Side-chain substitutions in a minibinder directed at dihydroneopterin aldolase

The target, dihydroneopterin aldolase from Betaproteobacteria, has the sequence: MSVRMIARGIAVEMYVGIRDFEYQTPQTVIVNVEAEAALAYRPRDIGECLDYTRMCDFVHAWKDRPHTELVETLLFDVVEFCFADARVTRVDVEILKPTVIAQADAVGVGMRVTRADYQQLRVNRSAT

The starting design, a minibinder of 92 residues, has the sequence: SLARRAERLIARIERRLEEARRNGASPELIELLEKQLVFARNLLERIRNQQAALASDDDDDSRFSGSRATRRAILRVYEMFLERLEEQVRQQ

Predicted structure:
Amino acid sequence: MSVRMIARGIAVEMYVGIRDFEYQTPQTVIVNVEAEAALAYRPRDIGECLDYTRMCDFVHAWKDRPHTELVETLLFDVVEFCFADARVTRVDVEILKPTVIAQADAVGVGMRVTRADYQQLRVNRSAT
Amino acid sequence: SLARRAERLIARIERRLEEARRNGASPELIELLEKQLVFARNLLERIRNQQAALASDDDDDSRFSGSRATRRAILRVYEMFLERLEEQVRQQ
């Protein structure tokens, strides 16, 4: 049996991007995340492992970060936050920037990561 | 509704631009009003797209960006954009 923590539409205003005006004006990003975990048959473990309030607090703290140049860094931060609990087996994450530019309502990046994927990512980063 | 707020703001900017041109206002003010008008029209289009998508009963759980929750979050951001533009227009 597995349980999913679901948090969708988490909005935070922060400095992000590499263009000159992006260093002067904050932008809103939207985070969607699901984290799947193996269920230990203890109700207390569910609350501790799959606390969507902690996820929201984690994202909202980004408002106080120094400028982030790459949105991909934020994806990796969410993945690492979720996998810090060994019971988490899979994370789906997406980060969007709403835009007023014609052709797109929002732009962004996303990842779908299993624990095996996460372990390989850590190995690859260590080999450099 | 959010679309009607955007429509009213567009109309207000259009009236100010017409008045500015008639009265021979500075090129800087005219350019600002023109840019605000383009932004407001684009914002209205973005709002209408999201509202139309929400009126559809198409909810794909395999795609976060297509979910109703994501669309509502985007609309809240568009409302913030609209509020900022409304305040800018009020102060000028």

The site on the target combines a stretch of β-sheet, including R8, E13, T28, I30, N32 and E94, with a loop running from P98 to A106. This loop offers nonpolar side chains, backbone groups available for hydrogen bonding, and the acidic D105. In the starting design, the binder's second helix lies along the target loop, the segment that follows rests on the strands, and the third helix spans both regions.

All structures and effects described here are predictions from a model, and none has been tested by experiment. Each step modifies the current lead, meaning the best design up to that point, and is judged against it.

The first step changes F to V at position 39, N to K at position 49 and F to L at position 64. Relative to the starting design, this weakens the predicted association with the target. Binder F39 originally rests against target V100, and binder F64 covers the strands around target N32 and E94. The variant cannot be placed reliably. Loss of aromatic surface is a plausible cause, but the substitutions cannot be judged separately.

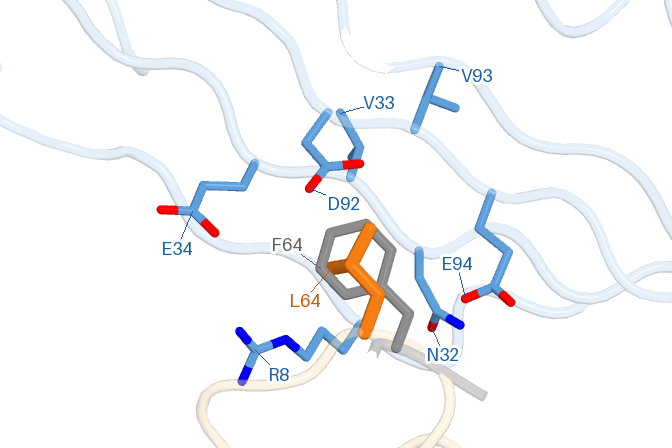
F to L at position 64, with the old side chain gray, the new one orange and target residues, including N32, E34 and E94, blue. Only one of the repeated predictions is pictured each time, with dashes for its possible hydrogen bonds; the discussion ignores those that don't recur across predictions.

The variant with S to G at position 65, I to Q at position 74 and R to K at position 84 is predicted to bind far worse. In the current lead, these positions supply a backbone hydrogen bond to target E94, nonpolar contact with target I30 and P98, and a salt bridge to target E13. No dependable complex emerges. Glycine may loosen the binder's loop, and glutamine may be too polar for its surroundings.

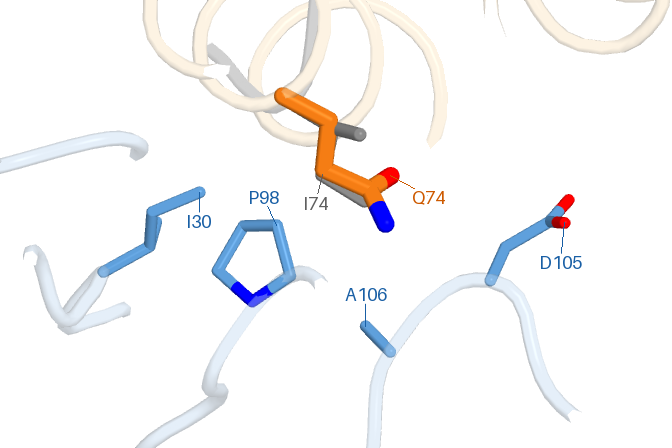
I to Q at position 74, beside target I30 and P98.

With R to K at position 46, F to M at position 64 and V to A at position 77, the computed affinity for the target rises. Binder K46 keeps the salt bridge to target D105, while also touching target T99 and V100 and hydrogen bonding to the backbone of A102 and A104. Binder M64 covers much the same strand surface and adds a backbone hydrogen bond to target N32. The smaller A77 retains target T28 and P98 but gives up I30. The gain belongs to the set, which is carried forward in the new lead.

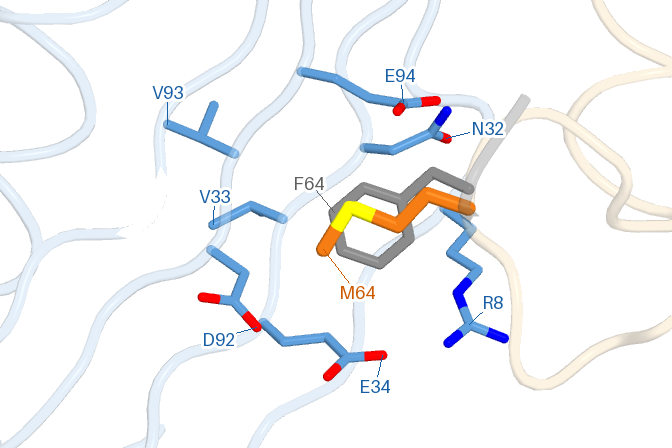
F to M at position 64, with target N32, V33, E34, D92 and E94.

When M goes to L at position 64, I to L at position 74 and F to Y at position 81, predicted binding is essentially unaffected, and the lead stands. Binder L64 preserves the backbone bond to target N32, and binder L74 reaches target I30 as well as P98. The tyrosine trades contact with target P98 for a hydrogen bond to the T28 backbone. Together, these conservative exchanges appear tolerable.

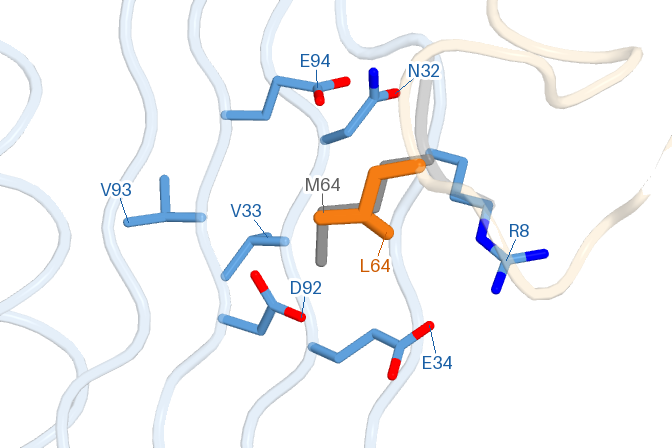
M to L at position 64, with target N32, E34, D92, V93 and E94.

Relative to the current lead, F to M at position 81 does not appreciably alter the modelled association and is not adopted. The ring touches target P98 and V100, whereas methionine meets only P98, suggesting that an aromatic group is dispensable here in this design.

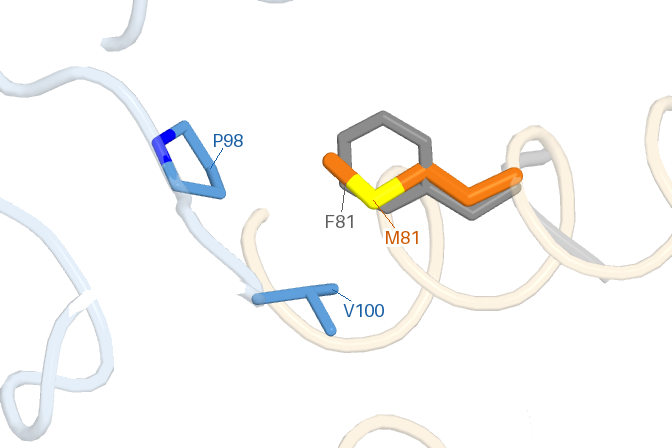
F to M at position 81, near target P98 and V100.

The variant with K to V at position 46 is expected to bind far worse. Valine is short and uncharged, so it can reproduce neither the lysine's hydrogen bonds to the target backbone nor its salt bridge to target D105. This one substitution leaves the binder without a reliable placement, which suggests that the lysine anchors it to the target loop.

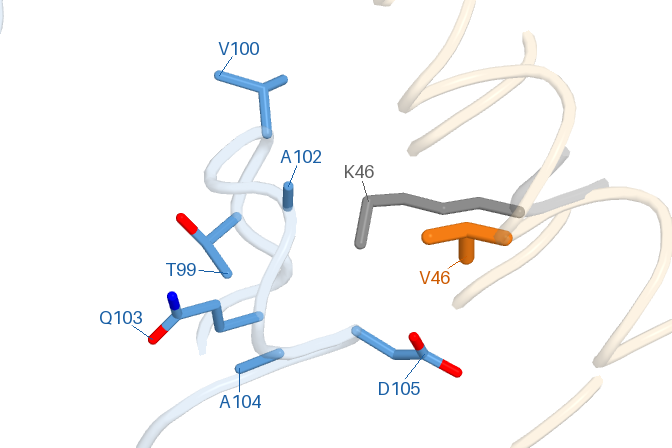
K to V at position 46, with target T99, V100, A102, A104 and D105.

With Y to R at position 78, the predicted affinity falls. The tyrosine lies against target V100 and hydrogen bonds to the D105 backbone. Arginine instead pairs with the charged side chain of target D105, while binder K46 loses its salt bridge and binder Q50 its hydrogen bond to that residue. Binder F39 also leaves target I101. The new salt bridge seems to displace more than it contributes.

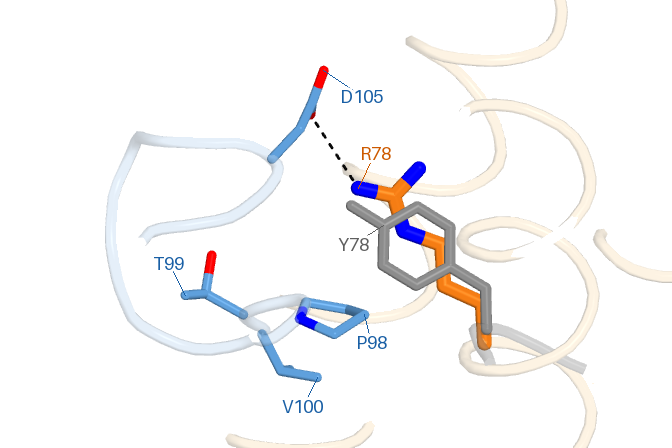
Y to R at position 78, with target P98, T99, V100 and D105.

On changing T to W at position 70, modelled binding suffers severely. The threonine hydrogen bonds to target N32, where the third helix meets the sheet. The variant has no trustworthy bound arrangement, perhaps because the bulky indole both removes that bond and holds the helix away from the strands.

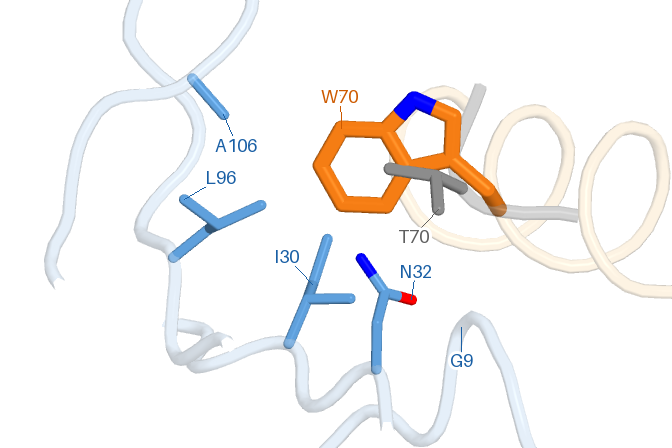
T to W at position 70, with target I30, N32 and L96.

Compared with the current lead, Q to M at position 50 leaves the predicted association about the same, and glutamine is retained. Its hydrogen bond to target D105 gives way to simple contact with the same residue, so that bond appears replaceable.

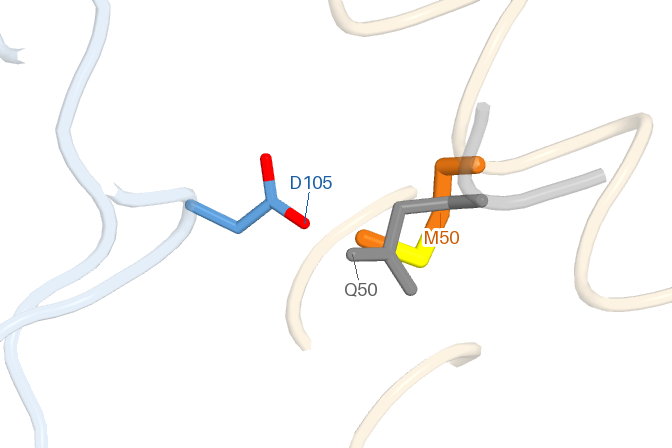
Q to M at position 50, beside target D105.

The variant combining F to V at position 39, K to D at position 46 and Y to T at position 78 is computed to bind far worse. All three original residues engage the target loop, sharing contact with V100, and no credible complex is found without them. Each replacement is shorter, and aspartate would bring a negative charge toward target D105, although the share of each in the loss is unknown.

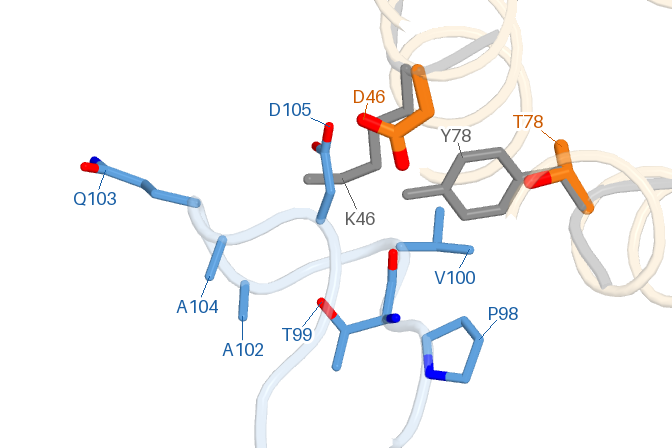
K to D at position 46 and Y to T at position 78, with the variant laid onto the earlier design's pose beside target V100, A102, A104 and D105.

With M to K at position 80, the expected affinity rises, and the variant becomes the current lead. Both side chains lie against target E13, but lysine brings a complementary charge, a reasonable explanation even though no salt bridge is seen at this stage. Binder K46 also rearranges, gaining hydrogen bonds to the backbone of target T99 and V100 while losing its packing against T99 and its salt bridge to D105.

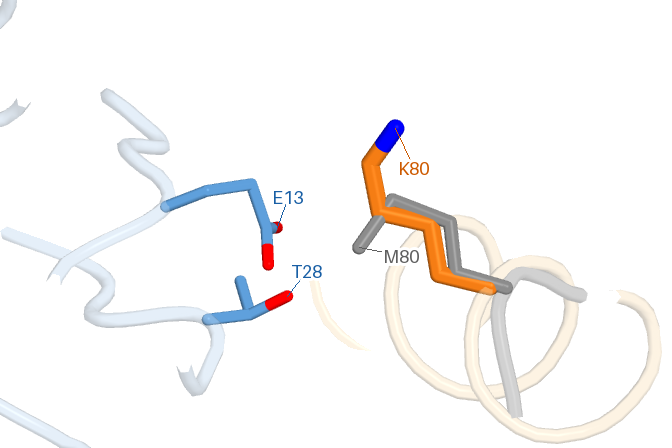
M to K at position 80, with target E13 and T28.

As for D to E at position 60, predicted binding is unaffected, and the lead is unchanged. Neither acidic residue makes lasting contact with the target from this loop position, although binder K46 settles back against target T99.

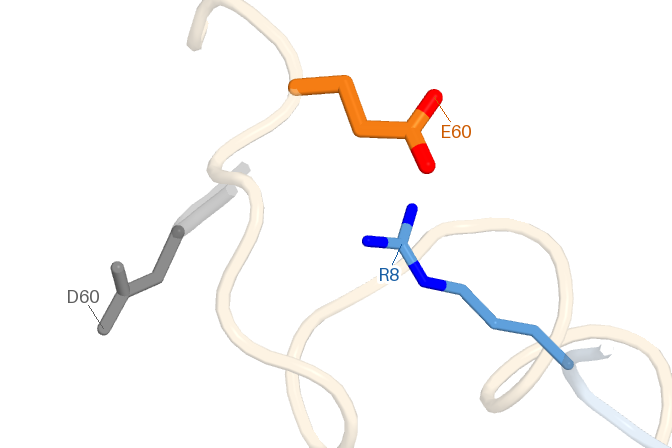
D to E at position 60, with the old binder laid onto the new pose and target R8 drawn.

Relative to the current lead, K to R at position 46 weakens the computed association. Lysine hydrogen bonds to the backbone of target T99, V100, A102 and A104, whereas arginine makes only a salt bridge to D105. This reversal isolates one of the earlier substitutions and indicates that positive charge is only part of the requirement. The compact ammonium group probably fits among the loop's carbonyl oxygens better than the broad, flat guanidinium group.

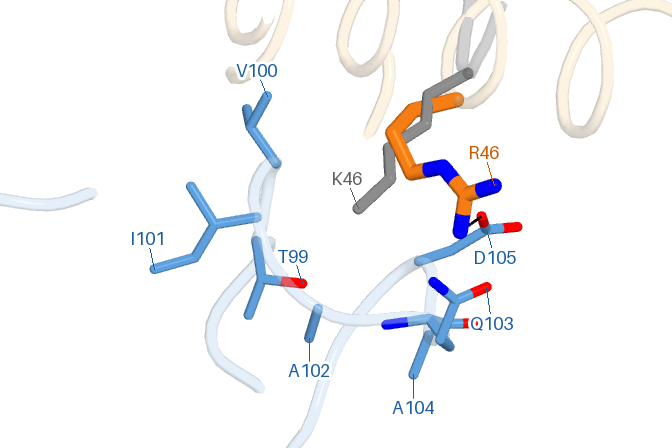
K to R at position 46, with the target loop from T99 to D105.

The variant with S to T at position 56 is predicted to bind about equally and is set aside. Neither side chain engages the target steadily, so the added methyl group presumably has little to act on.

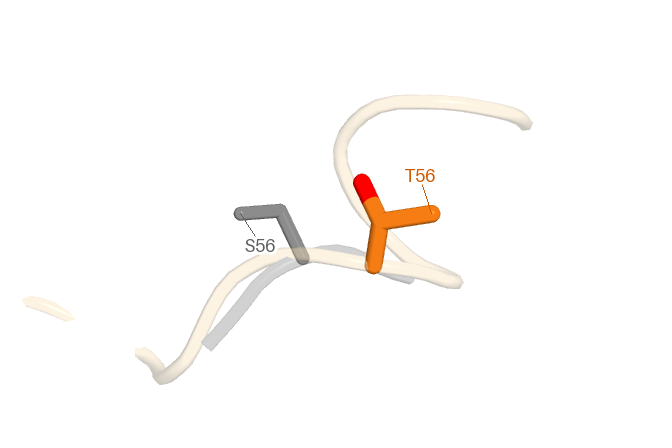
S to T at position 56, with no target residue close enough to be drawn.

With K to S at position 46, S to D at position 65 and A to L at position 69, the modelled affinity falls sharply, and the binder's position becomes uncertain. Serine is probably too short to replace the lysine's bonds to the target loop. Aspartate introduces a like charge where the binder backbone bonds to target E94, and leucine adds bulk where alanine meets target R8. Any of these could contribute.

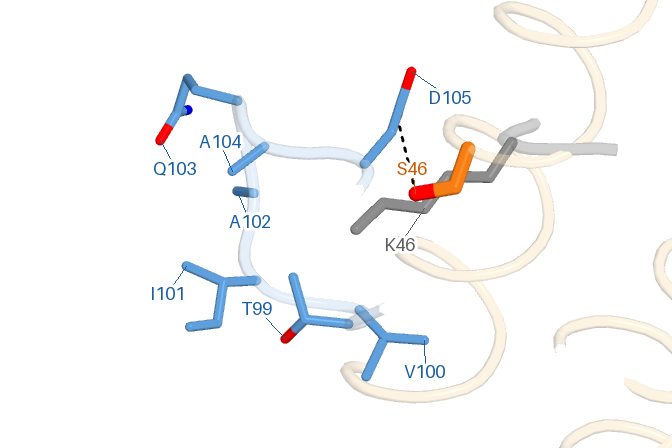
K to S at position 46, with target residues T99 to D105.

When T goes to L at position 70, A to H at position 73 and I to L at position 74, predicted binding suffers greatly. Binder L70 touches target L96 but lacks the hydrogen bond to N32. The histidine keeps contact with target G9 and I30 and bonds to the G9 backbone, while binder L74 reaches target D105 as well as P98. Elsewhere, binder M64 leaves target E94, and binder K46 exchanges its bonds to the target T99 and V100 backbone for the D105 salt bridge. Added bulk against the sheet may shift the binder at a cost the new contacts do not repay.

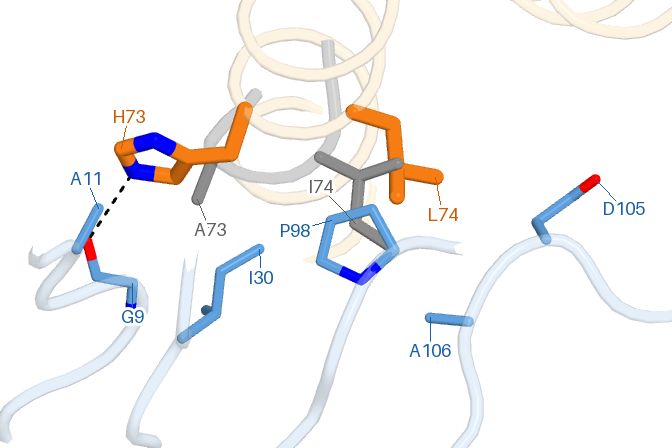
A to H at position 73 and I to L at position 74, with target G9, I30, P98 and D105.

Against the current lead, I to M at position 74 makes no clear difference to the predicted association, so the lead stands. Methionine extends beyond target P98 to I30, D105 and A106, and binder N42 gains contacts with the target loop. However, binder F39 leaves target I101, and binder K46 loses its bonds to the target T99 and V100 backbone. Gains and losses may cancel.

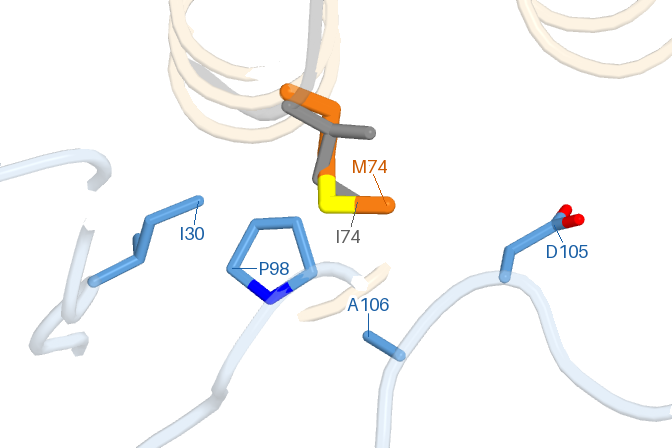
I to M at position 74, with target I30, P98, D105 and A106.

The variant with N to R at position 49, D to E at position 60 and I to M at position 74 is expected to bind better, and all three pass into the current lead. Where asparagine has no stable partner, binder R49 forms a salt bridge to target D105. Binder E60 remains unengaged, and position 74 moves from target P98 to I30. Binder F39 and N42 shift from target V100 toward A102. Because the other two substitutions are neutral singly, the arginine is the likeliest source of the gain, though it is not tried alone and may depend on them.

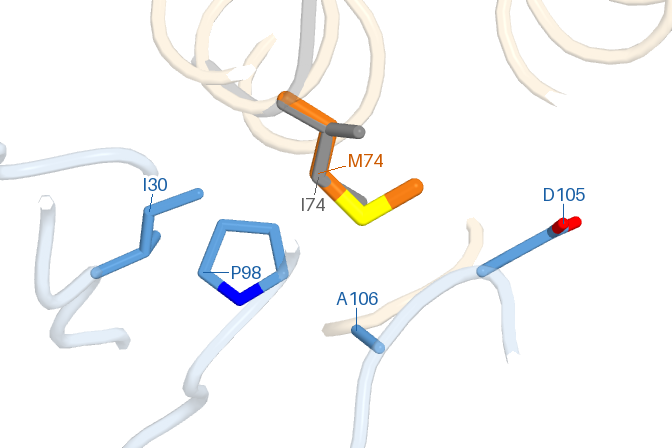
I to M at position 74, shown among target I30, P98, D105 and A106.

With V to E at position 38, I to V at position 47 and F to M at position 81, the computed affinity falls steeply. Binder V38 only grazes target A102, and neither binder E38 nor either residue at position 47 holds a steady contact. Position 81 moves from target T99 to P98, binder F39 returns to target V100, and binder K46 loses a hydrogen bond to the target P98 backbone. These changes do not readily explain so large a loss, particularly as methionine at position 81 is tolerated in an earlier lead.

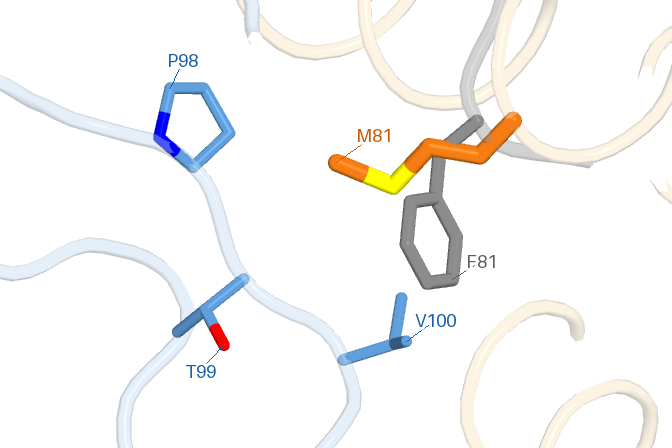
F to M at position 81, with target P98, T99 and V100.

The best design overall is the lead from the eighteenth step: SLARRAERLIARIERRLEEARRNGASPELIELLEKQLVFARNLLEKIRRQQAALASDDDEDSRMSGSRATRRAMLRAYEKFLERLEEQVRQQ

It differs from the start by K46, R49, E60, M64, M74, A77 and K80. It is predicted to bind far better than the starting design, and its interface is modelled with confidence.

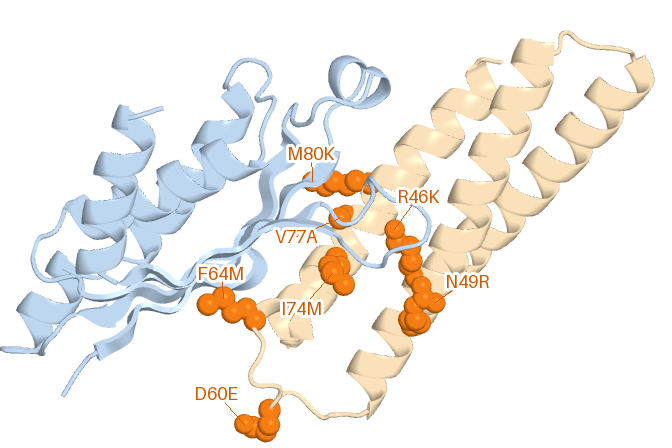
The whole final complex, with the target pale blue, the binder pale orange and the side chains that differ from the start as orange spheres.

The predictions favor a binder that holds the target's loop and sheet together. The clearest preference is for lysine at position 46, which in the final design hydrogen bonds to the backbone of target P98, I101 and A104. Tyrosine at position 78 supports it, combining contact with the loop and a bond to the target D105 backbone. Positive side chains suit the flanks, with binder R49 facing target D105 and binder K80 and R84 facing target E13.

Over the sheet, the favored designs keep threonine at position 70 for target N32, serine at position 65 beside target E94, and alanines at positions 69, 73 and 77. Sizeable nonpolar residues occupy positions 39, 64, 74 and 81, with some latitude at the last three. The evidence for positions 39, 49, 64, 65, 69, 73, 77 and 84 comes only from combined substitutions, while the changes tried singly at 50, 56 and 60 matter little. The predictions disfavor replacing binder K46, even with arginine, adding bulk at position 70, and placing arginine at position 78, where a new salt bridge comes at the expense of existing contacts with the target loop.